Designing a minibinder against the DNA-binding protein HU

Target, DNA-binding protein HU from Lactobacillaceae: MKEKTTKKEIVKMVAKHAEVSQSTSQQVIDALFDCIGEELAAGRDVELRRFGTFVVHTNKTRVISDISGQPATVPEHRIAKYRCGTSMRAILNGTHEGITN

Starting binder: MSDDDDDMDPAQLIRLIKGIADKLIKKNPDKAPELQAIADEGTEEVAENADSEDSKSIIWSILIDVIIQLARILEKSS

Backbone model:
Amino acid sequence: MKEKTTKKEIVKMVAKHAEVSQSTSQQVIDALFDCIGEELAAGRDVELRRFGTFVVHTNKTRVISDISGQPATVPEHRIAKYRCGTSMRAILNGTHEGITN
Amino acid sequence: MSDDDDDMDPAQLIRLIKGIADKLIKKNPDKAPELQAIADEGTEEVAENADSEDSKSIIWSILIDVIIQLARILEKSS
């Protein structure tokens, strides 16, 4: 099974790296993600240099088959996707120290 | 070319700085003057560097610097 890192674990990592309390780290991270969310809700993509872009995408209305084979309508809706940039691809493949300055 | 590394929109950065500061002020009203000062300085710096080219990299670093400064205000004993 693939492990995953939670937001709470990221909060602890940031607190350690920035030498701040976990309470401070939590508040700053919460504020940041809330603001990113507000931008996406307004329909604006959010590009974070050297990390990638959060992109708003609209999926059109579709009719699908559910697990029992019955038709079901999925109405038009928006989703957010992460688009990996060149810097992040280099980090993931071990060819660059993109996070370090 | 620049499609993967487009810099953040200066107006969006200003909205992010103000929004982050506002949320932190709401949870820490006793620190509001200091948090607001950091946000004001950051938005002014973004606006001063809103021209293209070399300023795009600078604008991103301003956001990171603001976030660090806001965090330091929260860490101060009062």

All structures and binding effects here are computed rather than measured, and they may be mistaken.

1. What does D7E+R15K+I20Y do to the starting binder, our first template? The binder's loop residue D7 grazes target E47. In its first helix, R15 forms a salt bridge with target E39 and lies against R44, while I20 packs against target A31, L32 and C35. Prediction: The mutant scores far below the template and has no reliable binding pose. Tyrosine may be too bulky for that nonpolar patch, though three simultaneous changes leave the cause open.

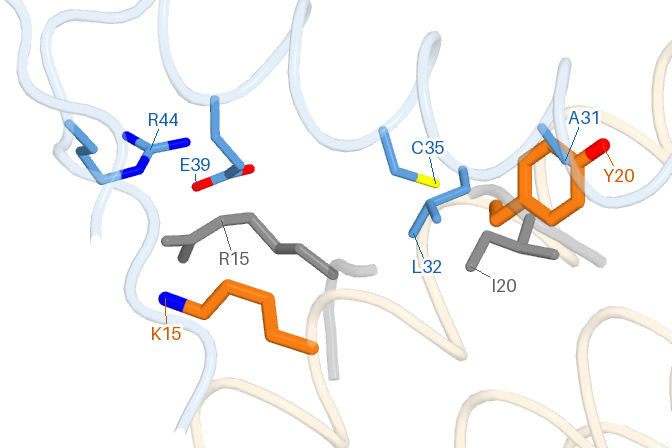
I20Y and R15K near target A31, L32, C35, E39 and R44, with old side chains gray, new ones orange and target residues blue. Here and below, any dashes link polar atoms that lie close in one sampled model; the discussion ignores those that don't recur across predictions.

2. How does D6N+L24V+E75Q fare? Binder D6 makes a backbone hydrogen bond to target E47, and binder L24 covers target Q27, V28 and A31. In the binder's third helix, E75 rests on target V20 and hydrogen-bonds to S21 and T24. Prediction: The calculation disfavors it. N6 bonds to target R49 instead, and Q75 keeps the hydrogen bonds with less packing. V24 hardly reaches the target, so lost nonpolar contact plausibly contributes.

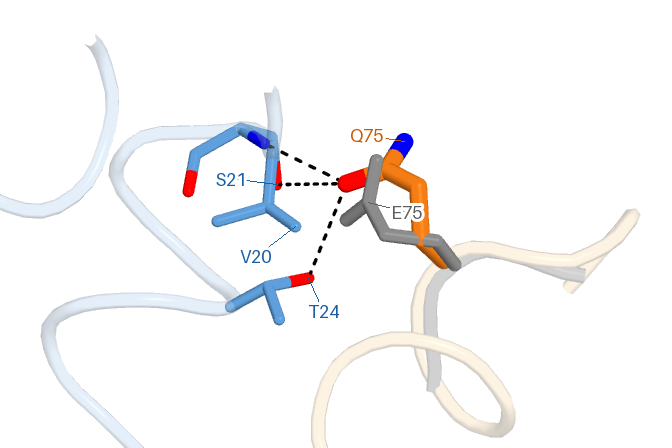
E75Q beside target V20, S21 and T24.

3. What about R15D+L16I+W60V? Binder R15 pairs with target E39, L16 sits on target C35, and W60, in the third helix, covers target L48 and R49. Prediction: These changes strongly destabilize the modelled complex. D15 puts a negative charge near target E39, I16 packs against E39 instead of C35, and V60 loses L48. Repulsion and thinner packing probably both matter.

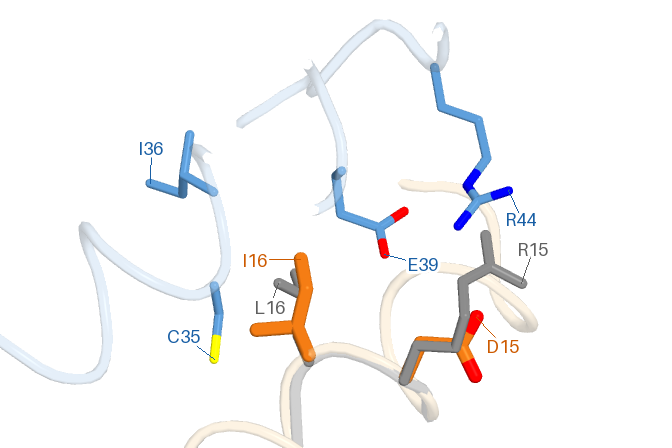
R15D and L16I with target C35, I36, E39 and R44.

4. Where does D7Y+R15K+S57A land? Binder D7 and S57 only brush target E47 and R49, respectively, while R15 bridges to target E39. Prediction: It scores far below the template. The light contacts persist, but K15 makes no salt bridge here and stays near the positive target R44. Binder Q12 also loses its packing on E39, suggesting that the grip around this glutamate loosens.

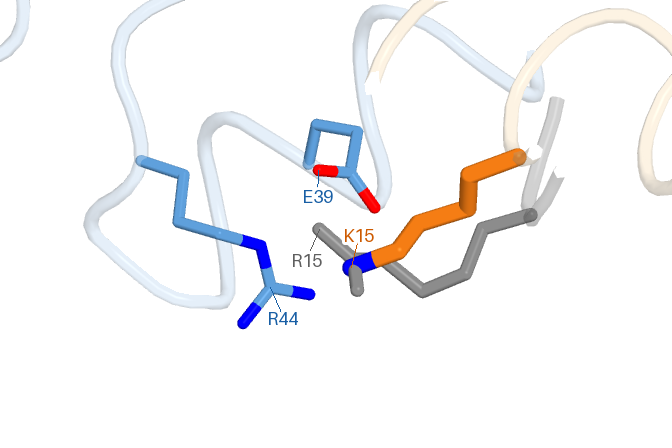
R15K with target E39 and R44.

5. What happens with D3N+D6K+D7E in the binder's opening loop? D3 skims target R83, D6 bonds through the backbone to target E47, and D7 grazes E47. Prediction: The effect is neutral, and the template stays. N3 has no steady contact, and the backbone bond passes from binder position 6 to 7. The loop seems able to accommodate different charges.

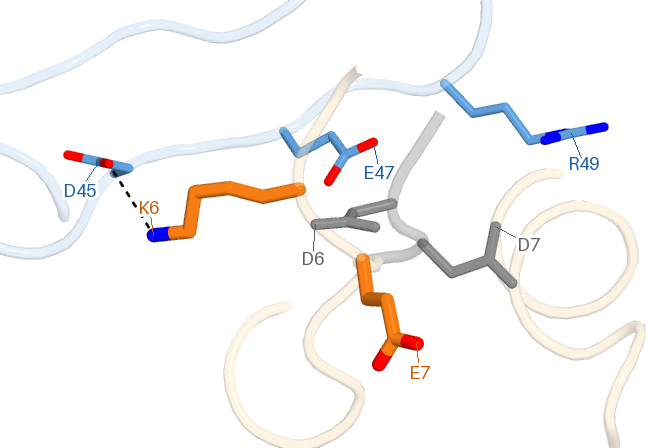
D6K and D7E near target D45, E47 and R49.

6. What follows from D4I+L16M+L74K? Binder D4 lightly touches target E47, G85 and T86, L16 meets target C35, and L74, in the third helix, lies on target T24 and Q27. Prediction: The mutant is heavily disfavored by the calculation. I4 loses contact and M16 only skims the target. K74 adds a hydrogen bond to target T24, but binder L24 and E75 lose packing on target A31 and T24, respectively. New polar contacts apparently fail to offset a looser fit.

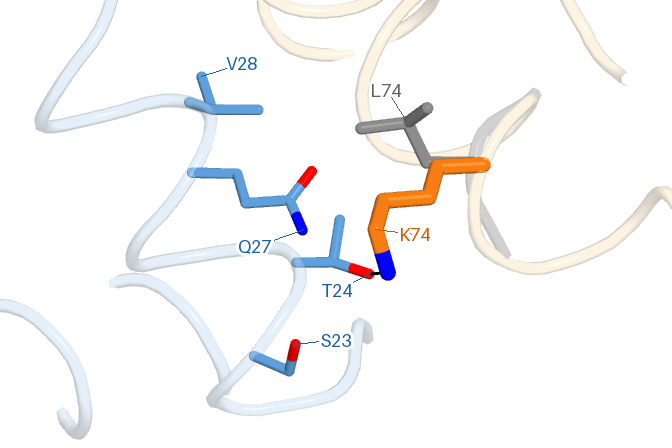
L74K beside target S23, T24, Q27 and V28.

7. Next, what of D4S+R15E+I20L? Binder D4 is peripheral, R15 pairs with target E39, and I20 rests on target A31, L32 and C35. Prediction: The changes are highly deleterious, and no dependable pose emerges. Glutamate would presumably repel target E39, but leucine's different branching is not tested separately.

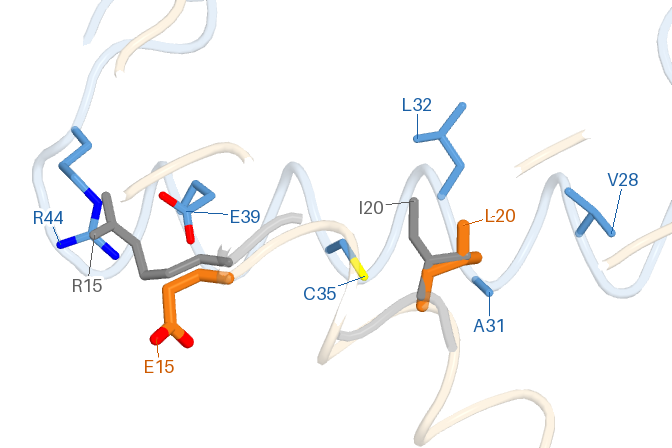
I20L and R15E with target V28, A31, L32, C35, E39 and R44.

8. How does D6A+L74V+E75D compare? Binder D6 bonds to target E47, L74 covers target T24 and Q27, and E75 contacts target V20, S21 and T24. Prediction: The mutant scores above the template and replaces it, so all three changes carry forward. A6 gives up its hydrogen bond and V74 packs only on target T24, while D75 keeps the hydrogen bonds to S21 and T24. Shorter side chains may seat the helix more comfortably, though no single change can be credited.

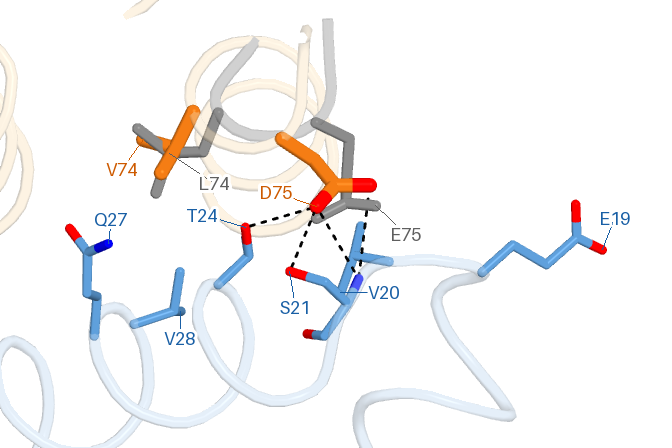
E75D and L74V among target E19, V20, S21, T24, Q27 and V28.

9. What does M1S+S57R+L63F do? Binder M1 and L63 have no steady target contact, and S57 just brushes target R49. Prediction: The changes stabilize the modelled complex, and all three enter the template. S1 stays free, R57 packs against target R49, and F63 lightly touches target L32. Added contact from the third helix is a plausible reason, since arginines can stack despite their like charges.

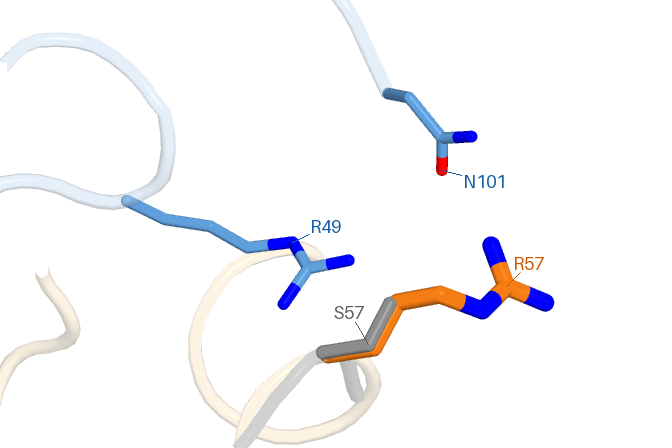
S57R with target R49 and N101.

10. And M8H+K27S+A71Y? Binder M8, in the opening loop, lies on target E47. K27 grazes target Q27, and A71, in the third helix, skims target V20, T24 and V28. Prediction: This mutant scores below the template. Yet H8 hydrogen-bonds to the backbone of target E47 and R49, S27 still grazes Q27, and Y71 packs against target V14, V20, T24, S25 and V28. These gains do not explain the result, although the large ring might cause crowding.

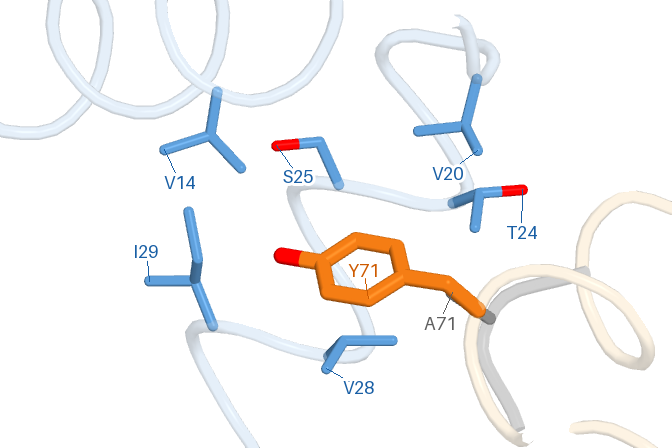
A71Y among target V14, V20, T24, S25, V28 and I29.

11. What comes of D4V+R15K+K23E? Binder D4 brushes target T86 and S87, and R15 pairs with target E39. K23, in the first helix, lies along target A31, D34 and C35 and forms a salt bridge with E38. Prediction: The calculation disfavors the mutant. V4 loses contact, and K15 keeps the salt bridge this time but lacks arginine's packing. E23 faces the acidic target D34 and E38, so repulsion is a likely contributor.

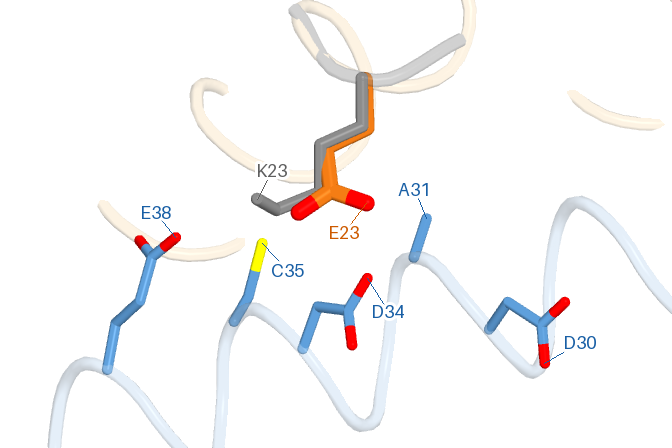
K23E beside target D30, A31, D34, C35 and E38.

12. Where does R15Y+N28L+D75A stand? Binder R15 bridges to target E39, loop residue N28 hydrogen-bonds to target Q27, and D75 bonds to target S21 and T24. Prediction: It falls far below the template, with no trustworthy pose. Removing three polar anchors together probably costs too much, though their shares cannot be separated.

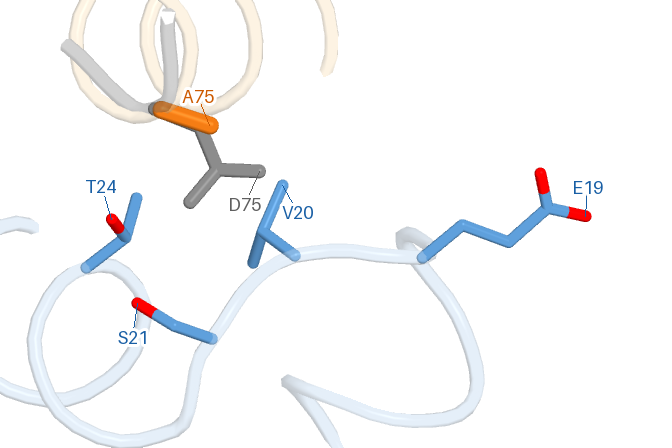
D75A with target E19, V20, S21 and T24.

13. What is the effect of F63W+I67K+D75E, all in the third helix? Binder F63 and I67 lightly touch target L32 and V28, respectively, and D75 holds target V20, S21 and T24. Prediction: The modelled complex is greatly destabilized. W63 packs on target L32 and E75 keeps its hydrogen bonds, but K67 has no steady contact. Binder L24 and R57 lose their packing on target A31 and R49, respectively. Extra bulk and a charge facing nonpolar surface may disturb how the helices sit.

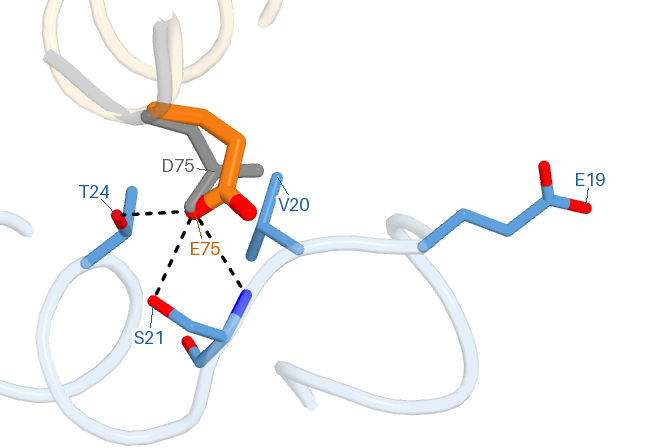
D75E with target E19, V20, S21 and T24.

14. How about A6S+D7G+K18R? Binder A6 rests on target E47, D7 grazes it, and K18 has no steady partner. Prediction: The mutant scores level with the template, which is retained. S6 touches target E47 more lightly, G7 makes a backbone hydrogen bond to it, and R18 remains free. Such a bond needs no particular side chain, which may explain the tolerance.

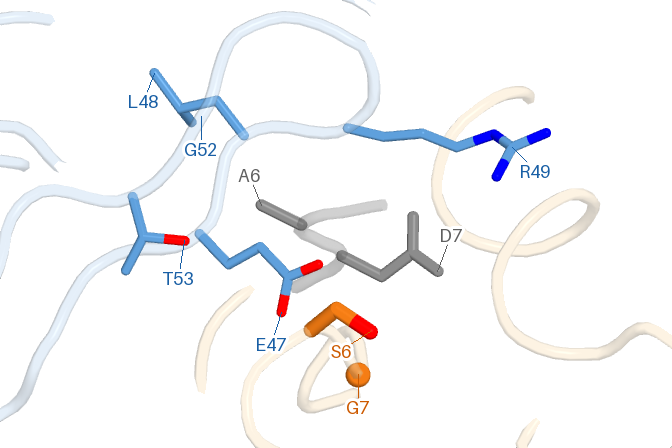
A6S and D7G near target E47, L48, R49, G52 and T53.

15. What does D5I+D7G+L16N bring? Binder D5 has no steady contact, D7 brushes target E47, and L16 packs against target C35. Prediction: The combination is deleterious. I5 grazes target R49 and G7 again bonds to E47, while N16 only skims target C35, I36 and E39. Since D7G appears in the preceding neutral mutant, suspicion falls on the small polar residue replacing leucine.

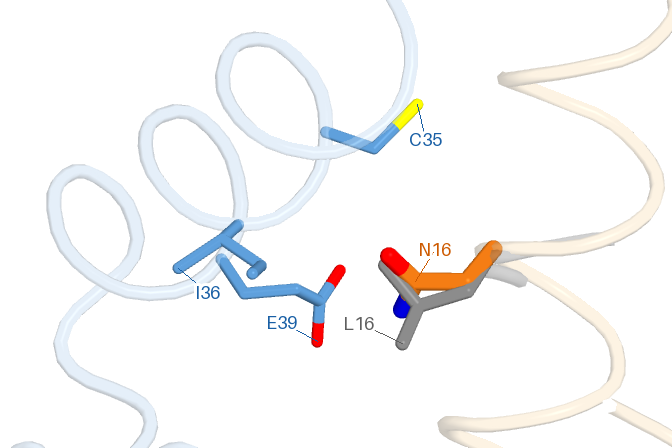
L16N beside target C35, I36 and E39.

16. How does D7H+M8H+W60Y perform? Binder D7 and M8 contact target E47, and W60 covers target L48 and R49. Prediction: The calculation has no clear preference, so the template stands. H7 still grazes target E47, H8 bonds to the backbone of E47 and R49, and Y60 keeps both of tryptophan's partners. Another aromatic ring seems to serve here, whereas valine in mutant 3 loses L48.

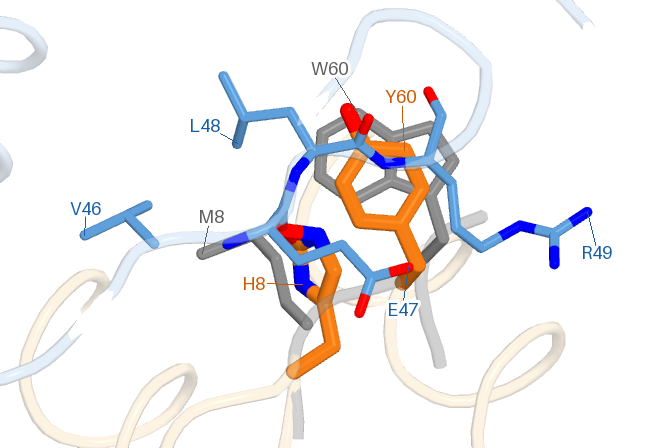
M8H and W60Y with target V46, E47, L48 and R49.

17. What happens with L24V+R57W+V74S? Binder L24 covers target Q27, V28 and A31, R57 lies against target R49, and V74 sits on target T24. Prediction: The mutant scores below the template. W57 still packs on target R49, but V24 and S74 scarcely reach their partners. As in mutant 2, valine appears too short at binder position 24.

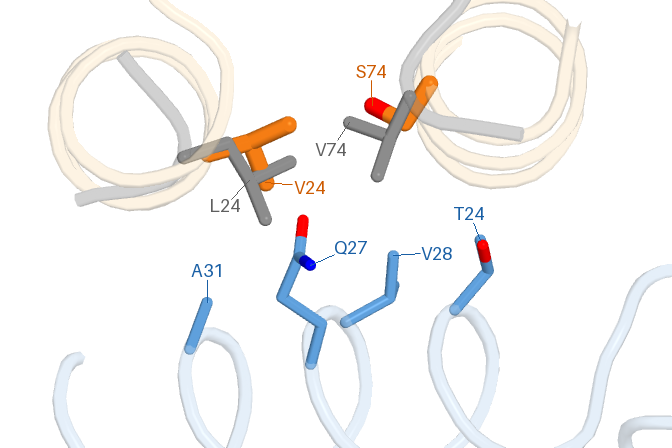
L24V and V74S with target T24, Q27, V28 and A31.

The best design is mutant 9, which carries M1S+D6A+S57R+L63F+L74V+E75D. It scores far above the starting binder, and its interface is predicted with confidence.

Final binder: SSDDDADMDPAQLIRLIKGIADKLIKKNPDKAPELQAIADEGTEEVAENADSEDSKRIIWSIFIDVIIQLARIVDKSS

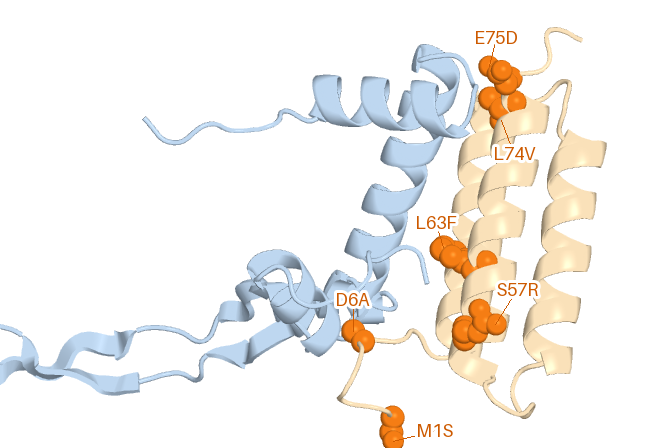
The whole final complex, with the target pale blue, the binder pale orange and side chains that differ from the start as orange spheres.

What does this target want? Although every mutant combines changes, the predictions favor a consistent pattern. Binder L16, I20 and L24 supply nonpolar packing along the target helix from Q27 to C35. Positive binder R15 and K23 pair with target E39 and E38, while binder Q12 and N28 hydrogen-bond to target E39 and Q27.

From the binder's third helix, the predictions favor an aromatic residue at 60 over target L48 and R49, a long side chain at 57 against R49, and compact V74 and D75 at target T24, with the aspartate also bonding to S21. The binder's opening loop is comparatively forgiving. They argue against acids at binder positions 15 and 23, shorter side chains at 16 and 24, and, more tentatively, lysine at 67 or 74 and bulky rings at 20 or 71.